# A Minibinder for a Carboxymuconolactone Decarboxylase-like Domain-Containing Protein from *Frankia*

The target is a carboxymuconolactone decarboxylase-like domain-containing protein from a *Frankia* species.

Target sequence: MTLQSLRPRGLPGPTGGILTLVSDQQFACAFCVDLHSRDALAAGESSRRLFSVAAWHESPFFTERERAALALTDAVTRLGPDGVPDDVWNTVTKVWTEQEAANLIVAIATINVWNRFAVTTRTPPPTTV

Starting binder sequence: SKAEFKKGKRLRKLILGTYLALLDDIEADIKAEGGSKKIKKAVKKAKKATKKAIKKADKAKDDDDLDDVDAAIGDVVAAVEELAFDIHNQ

The predicted pose of the binder on its target:
Amino acid sequence: MTLQSLRPRGLPGPTGGILTLVSDQQFACAFCVDLHSRDALAAGESSRRLFSVAAWHESPFFTERERAALALTDAVTRLGPDGVPDDVWNTVTKVWTEQEAANLIVAIATINVWNRFAVTTRTPPPTTV
Amino acid sequence: SKAEFKKGKRLRKLILGTYLALLDDIEADIKAEGGSKKIKKAVKKAKKATKKAIKKADKAKDDDDLDDVDAAIGDVVAAVEELAFDIHNQ
Repeated sequence: MTLQSLRPRGLPGPTGGILTLVSDQQFACAFCVDLHSRDALAAGESSRRLFSVAAWHESPFFTERERAALALTDAVTRLGPDGVPDDVWNTVTKVWTEQEAANLIVAIATINVWNRFAVTTRTPPPTTV
Repeated sequence: SKAEFKKGKRLRKLILGTYLALLDDIEADIKAEGGSKKIKKAVKKAKKATKKAIKKADKAKDDDDLDDVDAAIGDVVAAVEELAFDIHNQ
């Protein structure tokens, strides 16, 4: 049984991989970052894009749709007293369909659960792959 | 407003439908890989909670009903968290 059983459904190409990594990085989950970075590279993702995910806001490597998904991921992962800001949600609904937005929410919530378990249990990345 | 209720209901149904489809994929992987009895039981529990929440969302007529749907979504989240924990520790 692998974490790939919990992969995002109904998201185009690289979107699931990059939103996963921004969540992994926000939780500082070493196991998660290692696994998902290796999976993204194996799927053909650019190393420059992967290295830039942590600084996606200032990076030119992400599309309008990807930036909306990454902003939603940050907002859902860090939930402050205002929840998800209206401008973040409105940007998502502008460039993603209702079904796709639901897919984003489920993907983010799912990876947040994994991140929490891995950091709580102090699961290290494997030293051999 | 009625428009806001309708949008809120529709989004809840889409989220729950997506969760059920994810759980179906997980169940298929468990069957193909010969997962433990504990994990098989956990995925069935999560699917049952999700189907219950979907039924509540389908029948919702007002915002009070949506509060009941949200409580049922809480049960789905709890069951999915239990499933993820069991998968992580196998």

Every structure and outcome described here was computed rather than measured, so real experiments could turn out differently.

## Phenylalanine in place of His88

The first step changed one residue of the starting design, in the binder's helix 3. The substitution was predicted to be strongly advantageous, and the result became the current lead. With His88 the model had no dependable placement for the binder, so no earlier contacts can be described. Phe88 lay against the target's Gln4, Phe31, Trp114, Phe117 and Ala118. A likely reason is that a nonpolar aromatic ring suits this largely aromatic patch better than the more polar imidazole of histidine.

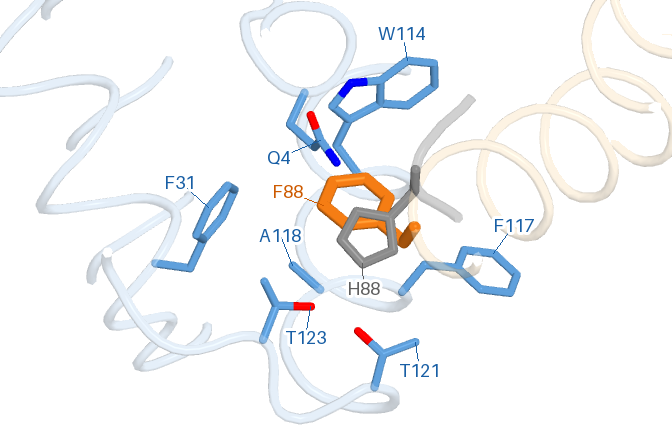
Phenylalanine (orange) in place of His88 (gray), with target residues including Phe31, Trp114 and Phe117 in blue. In every panel, a dashed line is a polar contact in that particular model; the description keeps to bonds found in a majority of the models.

## Tryptophan in place of Tyr19, leucine in place of Ile87

This step paired a helix 1 substitution with one in helix 3. Together they were expected to reduce affinity greatly, and the current lead was kept. Tyr19 had rested on the target's Val106, and Trp19 reached Ala109 as well. Ile87 had touched Leu3, Gln4 and Trp114, whereas Leu87 kept only a marginal contact with Met1. Nearby, the binder's Ile26 lost Trp114 and Phe88 lost Gln4. The thinner contact around position 87 may have outweighed the gain at 19, though the pair was not separated.

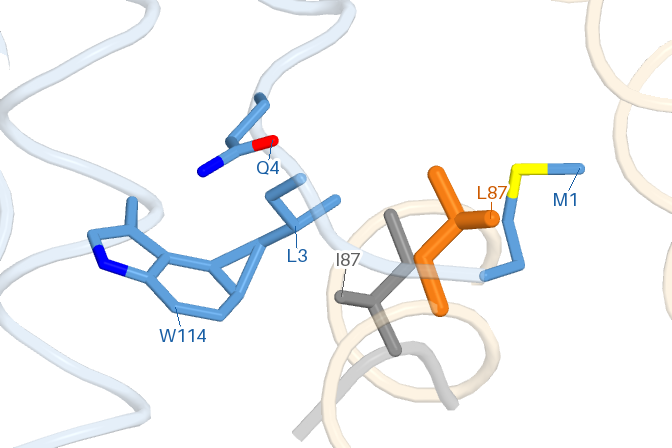
Leucine in place of Ile87, shown with target residues Met1, Leu3, Gln4 and Trp114.

## Aspartate in place of Glu33, methionine in place of Phe88

Here the end of helix 1 and the newly placed aromatic of helix 3 changed together. Computed binding went down sharply, and the current lead stood. Glu33 had hydrogen-bonded to the target's Thr2 and packed against it, while Phe88 covered the patch around Phe31, Trp114 and Phe117. With both replaced, the model no longer settled on a way for the binder to dock. Aspartate keeps the charge on a shorter side chain, and methionine is nonpolar but has no ring; either loss could have contributed.

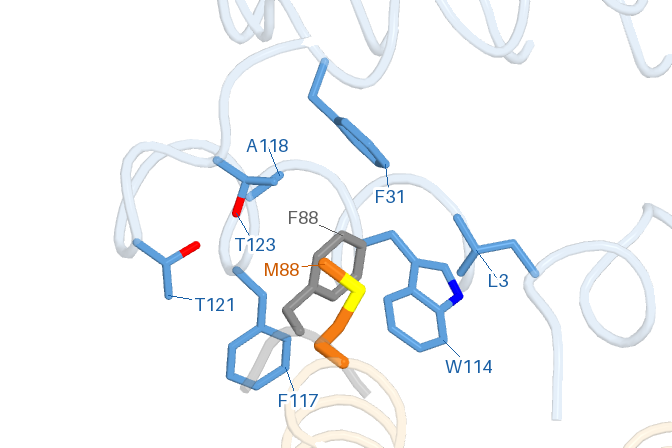
Methionine in place of Phe88, near target residues Phe31, Trp114, Phe117 and Thr121.

## Serine in place of Ala21

This single substitution, in the middle of helix 1, was predicted to be severely damaging, so the current lead did not change. Ala21 had packed against the target's Arg9. Once serine was there, the predicted placement became unreliable. Serine is nearly as small as alanine but carries a polar hydroxyl, which may suit a packed position less well. One modest contact does not account for so large a drop.

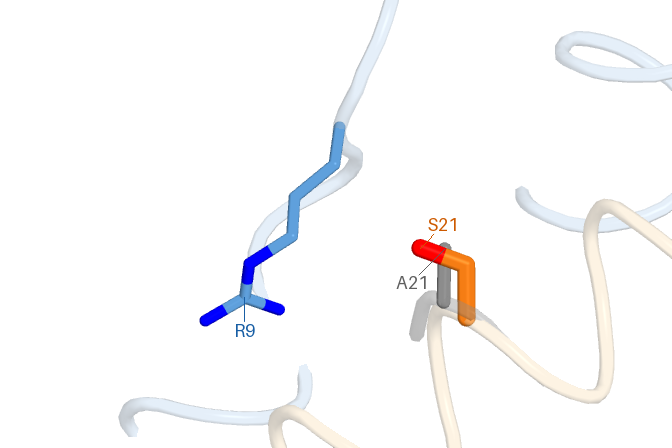
Serine in place of Ala21, beside target residue Arg9.

## Methionine in place of Ile15

Another single substitution in helix 1 followed. It was expected to hurt badly, and the current lead was retained. Ile15 had nestled against the target's Ala102, Ile105 and Val106, a wholly nonpolar surface. Methionine is nonpolar too, yet the model lost its hold on the docked arrangement. Greasiness alone was therefore not enough; the compact, branched shape of isoleucine may fit better than a longer, more flexible chain.

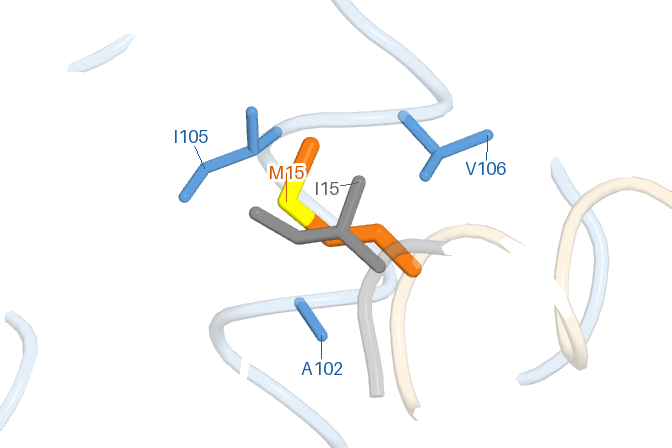
Methionine in place of Ile15, with target residues Ala102, Ile105 and Val106.

## Phenylalanine in place of Leu11, alanine in place of Leu14, threonine in place of Ile39, proline in place of Glu81

Four substitutions across all three helices were made at once. Their combined predicted effect was strongly negative, and the current lead carried on. Leu11 had packed on the target's Trp89, Leu14 on Glu98 and Gln99, and Glu81 on Val113 and Phe117; Ile39 had only grazed Leu3. None of these contacts could be assigned reliably afterwards. Proline disfavors the interior of a helix, which makes it a plausible culprit, but the set does not show which change did the harm.

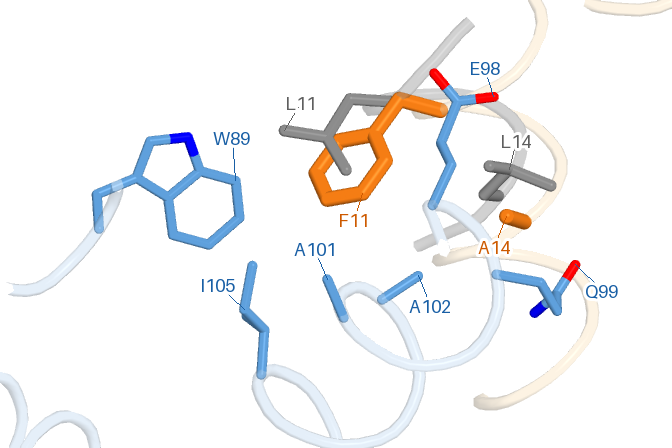
Phenylalanine in place of Leu11 and alanine in place of Leu14, near target residues Trp89, Glu98, Gln99 and Ile105.

## Asparagine in place of Thr18

This step changed a single helix 1 residue. Computed binding fell a long way, leaving the current lead in place. Thr18 had done two jobs: it hydrogen-bonded to the target's Gln99 and Asn103, and it packed against Asn103 and Val106. Asparagine can also form hydrogen bonds, but the model found no trustworthy pose with it. Asparagine lacks threonine's methyl group, so the position may need a nonpolar surface as well as a polar one.

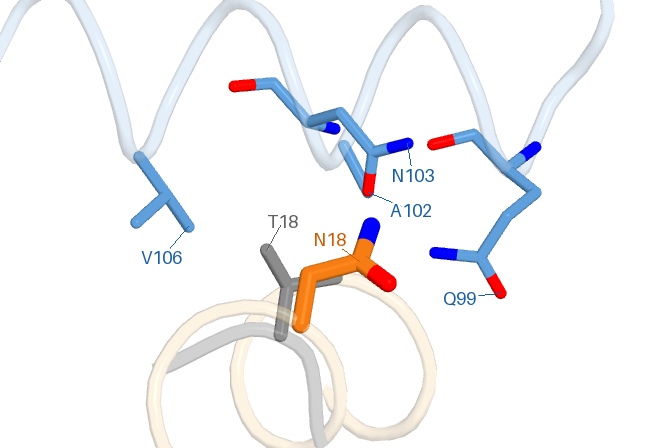
Asparagine in place of Thr18, laid onto the earlier design's pose, with target residues Gln99, Asn103 and Val106.

## Asparagine in place of Leu11

Position 11 in helix 1 was now changed on its own. The substitution was predicted to be highly damaging, and the current lead remained. Leu11 had packed on the target's Trp89. With asparagine the docking became uncertain and that contact could no longer be counted on. A polar amide is probably a poor partner for the broad, mostly nonpolar face of a tryptophan.

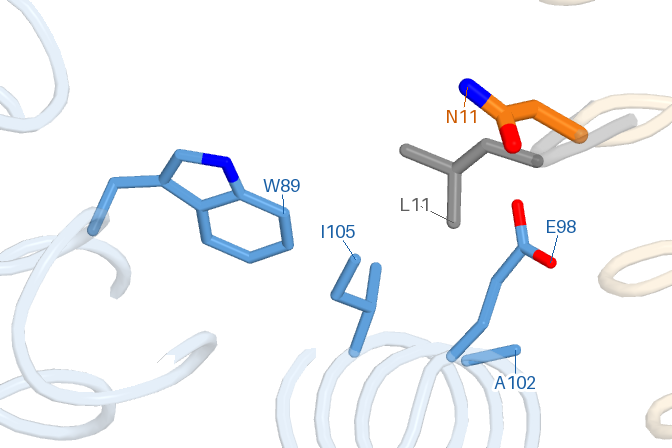
Asparagine in place of Leu11, near target residues Trp89, Glu98, Ala102 and Ile105.

## Tyrosine in place of Ile15

A second replacement was tried at position 15. It was expected to reduce affinity greatly, so the current lead was unchanged. Isoleucine had sat against Ala102, Ile105 and Val106 of the target; tyrosine left the model without a clear binding mode. Its ring is much bulkier and its hydroxyl is polar, and either feature could be unwelcome against this nonpolar surface.

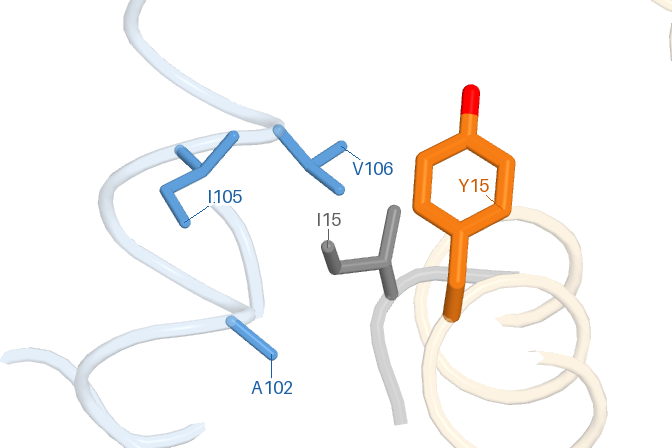
Tyrosine in place of Ile15, with target residues Ala102, Ile105 and Val106.

## Tryptophan in place of Ile26, tyrosine in place of Asp29

These two substitutions fell near each other in helix 1. The pair was predicted to be damaging, though the docked arrangement survived, and the current lead was kept. Trp26 touched the target's Leu6 and Thr110 as well as Trp114, which Ile26 had already contacted. Asp29, however, had formed a salt bridge with the target's Arg7, and Tyr29 instead hydrogen-bonded to Ser5 and packed on it. The binder's Leu22 also lost Leu6 and Thr110. Losing a charge pair may have cost more than the added aromatic surface returned.

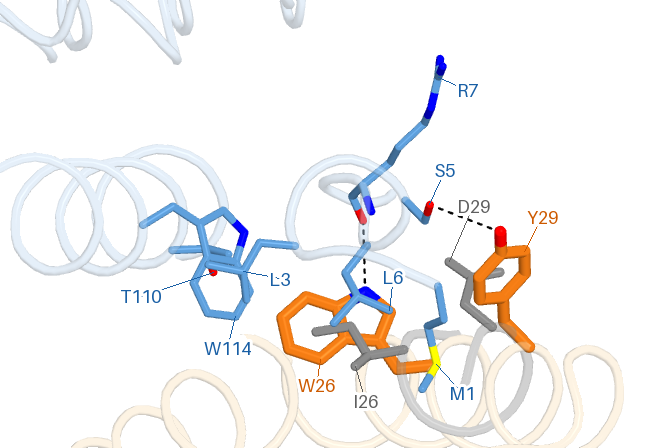
Tryptophan in place of Ile26 and tyrosine in place of Asp29, among target residues Ser5, Leu6, Arg7 and Trp114.

## Alanine in place of Leu16, tryptophan in place of Phe85

One change in helix 1 was joined to one in helix 3. Computed binding went up, and this version became the current lead. Position 16 had no lasting contact with the target before or after. Phe85 had packed on the target's Phe117, and Trp85 kept that contact while adding Thr121. The binder's Asp25 also came against Arg9, as Leu22 let go of Leu6. The larger aromatic surface at 85 offers a reasonable explanation, although the two substitutions were not tested apart.

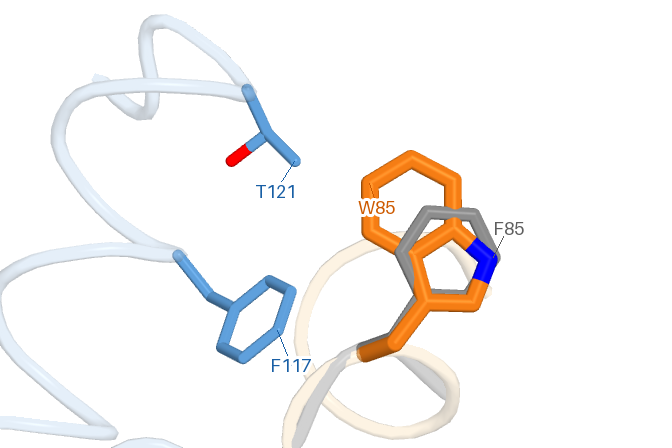
Tryptophan in place of Phe85, with target residues Phe117 and Thr121.

## Tryptophan in place of Leu14, arginine in place of Glu81

This step again combined helix 1 with helix 3. The predicted effect was strongly negative, and the current lead held. Leu14 had packed on the target's Glu98 and Gln99, and Glu81 on Val113 and Phe117. Neither set of contacts could be placed with any assurance afterwards. Tryptophan is far larger than leucine, and arginine reverses the charge of glutamate; crowding at 14 is one possibility, but the blame cannot be divided.

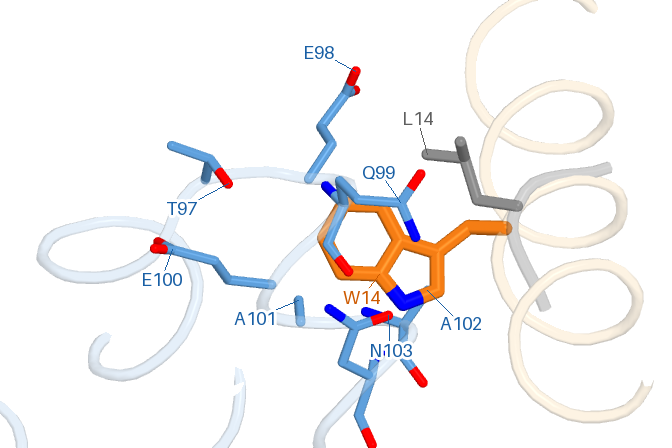
Tryptophan in place of Leu14, laid onto the earlier design's pose, near target residues Glu98, Gln99 and Ala102.

## Histidine in place of Arg10, tryptophan in place of Glu33

Both substitutions lay in helix 1, towards its opposite ends. Together they were expected to hurt severely, and the current lead stayed. Arg10 had paired its positive charge with the target's Glu98, and the Glu33 side chain had hydrogen-bonded to the backbone of Thr2. The model gave no firm placement for the new pair. Histidine is a weaker positive partner than arginine, and tryptophan removes glutamate's charge, so polar anchoring may have suffered at either end.

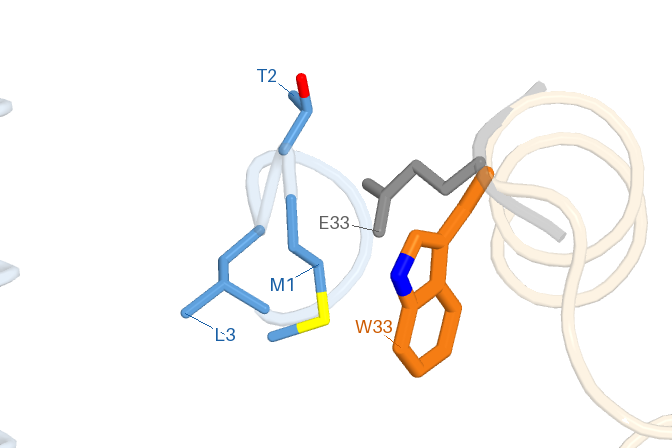
Tryptophan in place of Glu33, beside target residues Met1, Thr2 and Leu3.

## Methionine in place of Ile39, histidine in place of Asp86

One substitution was in helix 2, the other in helix 3. The pair was predicted to be advantageous and became the current lead. Methionine packed on the target's Leu3 just as isoleucine had, and position 86 made no steady contact with either residue. The contacts therefore do not explain the gain, nor do they show which substitution brought it.

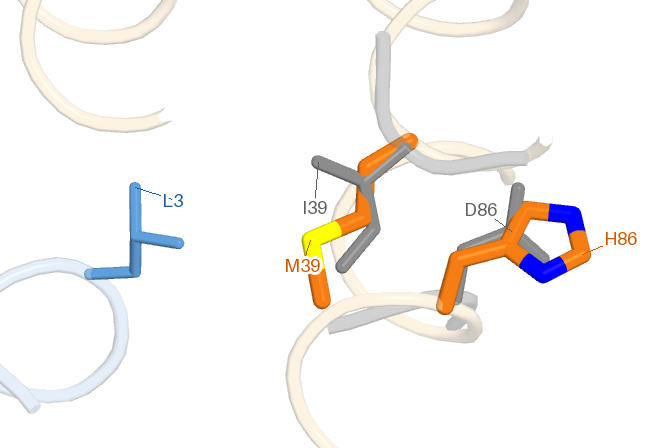
Methionine in place of Ile39 and histidine in place of Asp86, with target residue Leu3.

## Threonine in place of Ile26

Position 26 in helix 1 was next changed alone. Computed binding went down, and the current lead was not replaced. Ile26 had packed on the target's Trp114; Thr26 touched Leu6 instead. Around it, Leu22 exchanged Thr110 for Leu6, Phe88 gained Thr121, Ile30 lost Leu3, and Glu33 lost its hydrogen bond to the Thr2 backbone. Threonine's smaller, more polar side chain probably gave Trp114 less nonpolar cover.

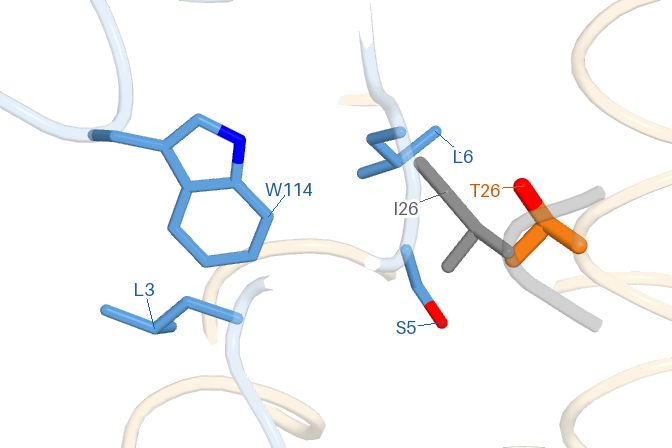
Threonine in place of Ile26, near target residues Leu3, Ser5, Leu6 and Trp114.

## Tyrosine in place of Ala21, tryptophan in place of Leu22

Two neighboring helix 1 residues were enlarged together. The step was expected to reduce affinity, so the current lead persisted. Tyr21 lost Ala21's contact with the target's Arg9. Trp22 kept Thr110 and added Leu6 and Trp114, but the binder's Ile26 lost Trp114 and Trp85 lost Thr121. The added bulk may have displaced neighbors that were already packed.

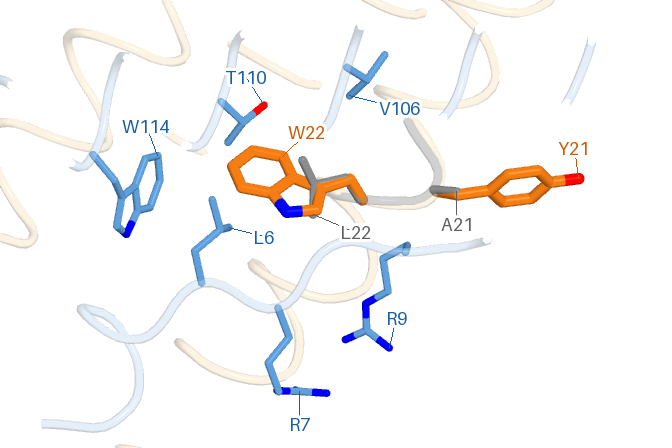
Tryptophan in place of Leu22 and tyrosine in place of Ala21, among target residues Leu6, Arg9, Thr110 and Trp114.

## Phenylalanine in place of Leu11, threonine in place of Ile26, glutamate in place of Val77, isoleucine in place of Ala84

This step made two substitutions in helix 1 and two in helix 3. As a set they were expected to enhance affinity, and they were carried forward as the current lead. Leu11 had touched only Trp89, while Phe11 also met Glu98, Ala101, Ala102 and Ile105. Ile84 kept Ala84's contacts with Trp114 and Phe117 and added Leu6 and Val113. Against that, Thr26 gave up Trp114 for faint contacts with Ser5 and Leu6, and Glu33 lost its hydrogen bonds to Thr2. Position 77 had no steady contact. Greater nonpolar coverage at 11 and 84 may have outweighed the losses, but neither was isolated.

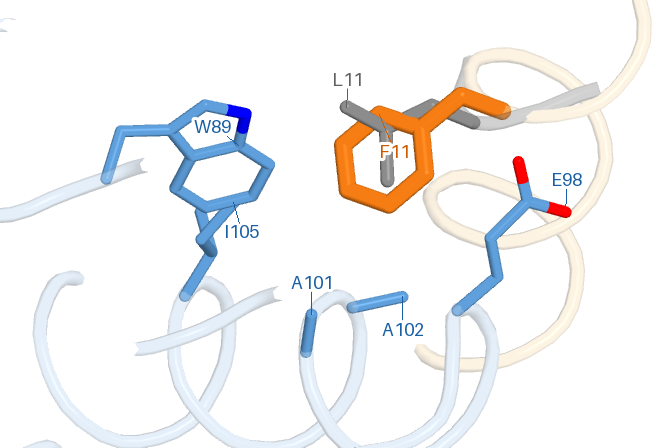
Phenylalanine in place of Leu11, with target residues Trp89, Glu98, Ala102 and Ile105.

## Histidine in place of Phe11, arginine in place of Glu33

Two helix 1 positions changed here. The combination was predicted to be profoundly damaging, and the current lead was retained. Phe11 had spread over Trp89, Glu98, Ala101, Ala102 and Ile105 of the target, and Glu33 had packed on Met1 and Leu3. Afterwards the model offered no consistent docking. Histidine is more polar than phenylalanine and may suit that mostly nonpolar surface less, but the charge reversal at 33 could also have mattered.

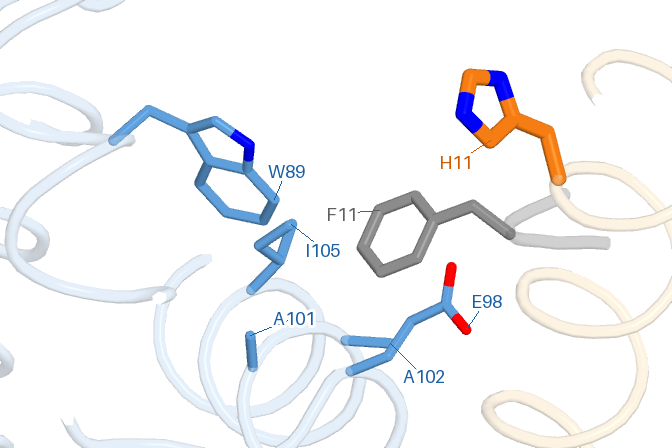
Histidine in place of Phe11, with target residues Trp89, Glu98, Ala101, Ala102 and Ile105.

## Methionine in place of Tyr19, tyrosine in place of Ile84, tyrosine in place of Ile87, asparagine in place of Phe88

One helix 1 substitution accompanied three in helix 3. Computed binding dropped heavily, and the current lead was left as it was. Tyr84 kept all of Ile84's contacts, and Tyr87 added Met1, including a hydrogen bond to its backbone. Met19, by contrast, only skimmed Val106, and Asn88 retained just traces of contact with Trp114 and Phe117, where Phe88 had also covered Ala118, Thr121 and Thr123. Putting a polar amide on the aromatic patch is a likely cost, though four changes were mixed.

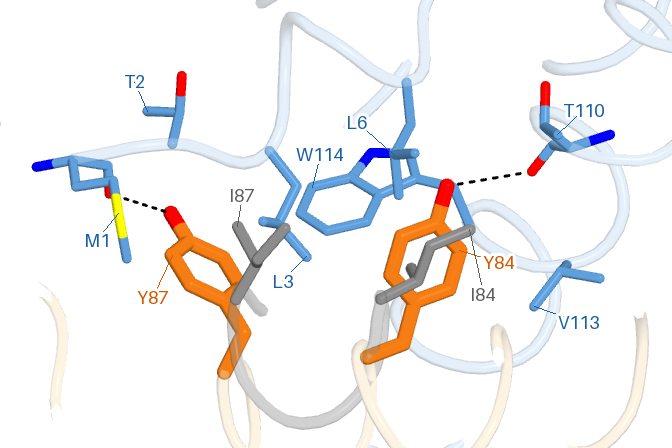
Tyrosine in place of Ile84 and of Ile87, near target residues Met1, Leu3, Leu6 and Trp114.

## The final design

The best design overall was the lead that brought together Phe11, Thr26, Glu77 and Ile84 with the earlier changes at positions 16, 39, 85, 86 and 88. It was predicted to bind far better than the starting design, through a well-defined interface.

Final binder sequence: SKAEFKKGKRFRKLIAGTYLALLDDTEADIKAEGGSKKMKKAVKKAKKATKKAIKKADKAKDDDDLDDVDAAIGDVEAAVEELIWHIFNQ

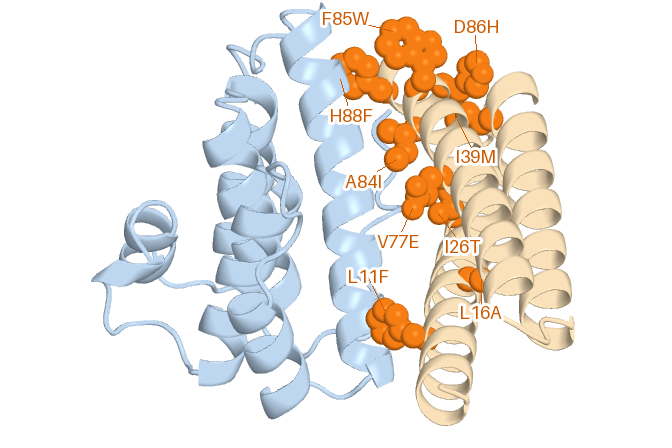
The whole final complex, with the target in pale blue, the binder in pale orange and the side chains that differ from the start as orange spheres.

## What this target wants from a binder

The predictions favor a binder that covers the target's aromatic and aliphatic surface with well-fitted nonpolar side chains and places a few polar groups around it. In helix 3, position 88 calls for phenylalanine: it brought a large gain alone, while methionine and asparagine appeared only in failed combinations. Tryptophan at 85 and isoleucine at 84 and 87 complete the cover over Trp114, Phe117 and their neighbors, with less certainty because their changes came in groups.

In helix 1, position 15 favors isoleucine over both methionine and tyrosine, each tested alone. Position 11 needs a nonpolar residue; asparagine failed there by itself, and phenylalanine made the broader contacts but was never isolated. Thr18 is best kept, since asparagine did not replace its mix of polar and nonpolar contact. Ala21 is also best left alone, though the contacts do not fully say why. Threonine at 26 hurt alone yet belonged to a successful set, so its value depends on context or remains hidden by its companions.

Charges are worth matching: Arg10 pairs with the target's Glu98, and Asp25 with its Arg9. Glu33 is a cautious choice to keep, because aspartate, tryptophan and arginine there all failed, but always alongside another change. The predictions advise against polar groups on the nonpolar patches, and against assuming that a larger side chain, or one more contact, will make a better binder.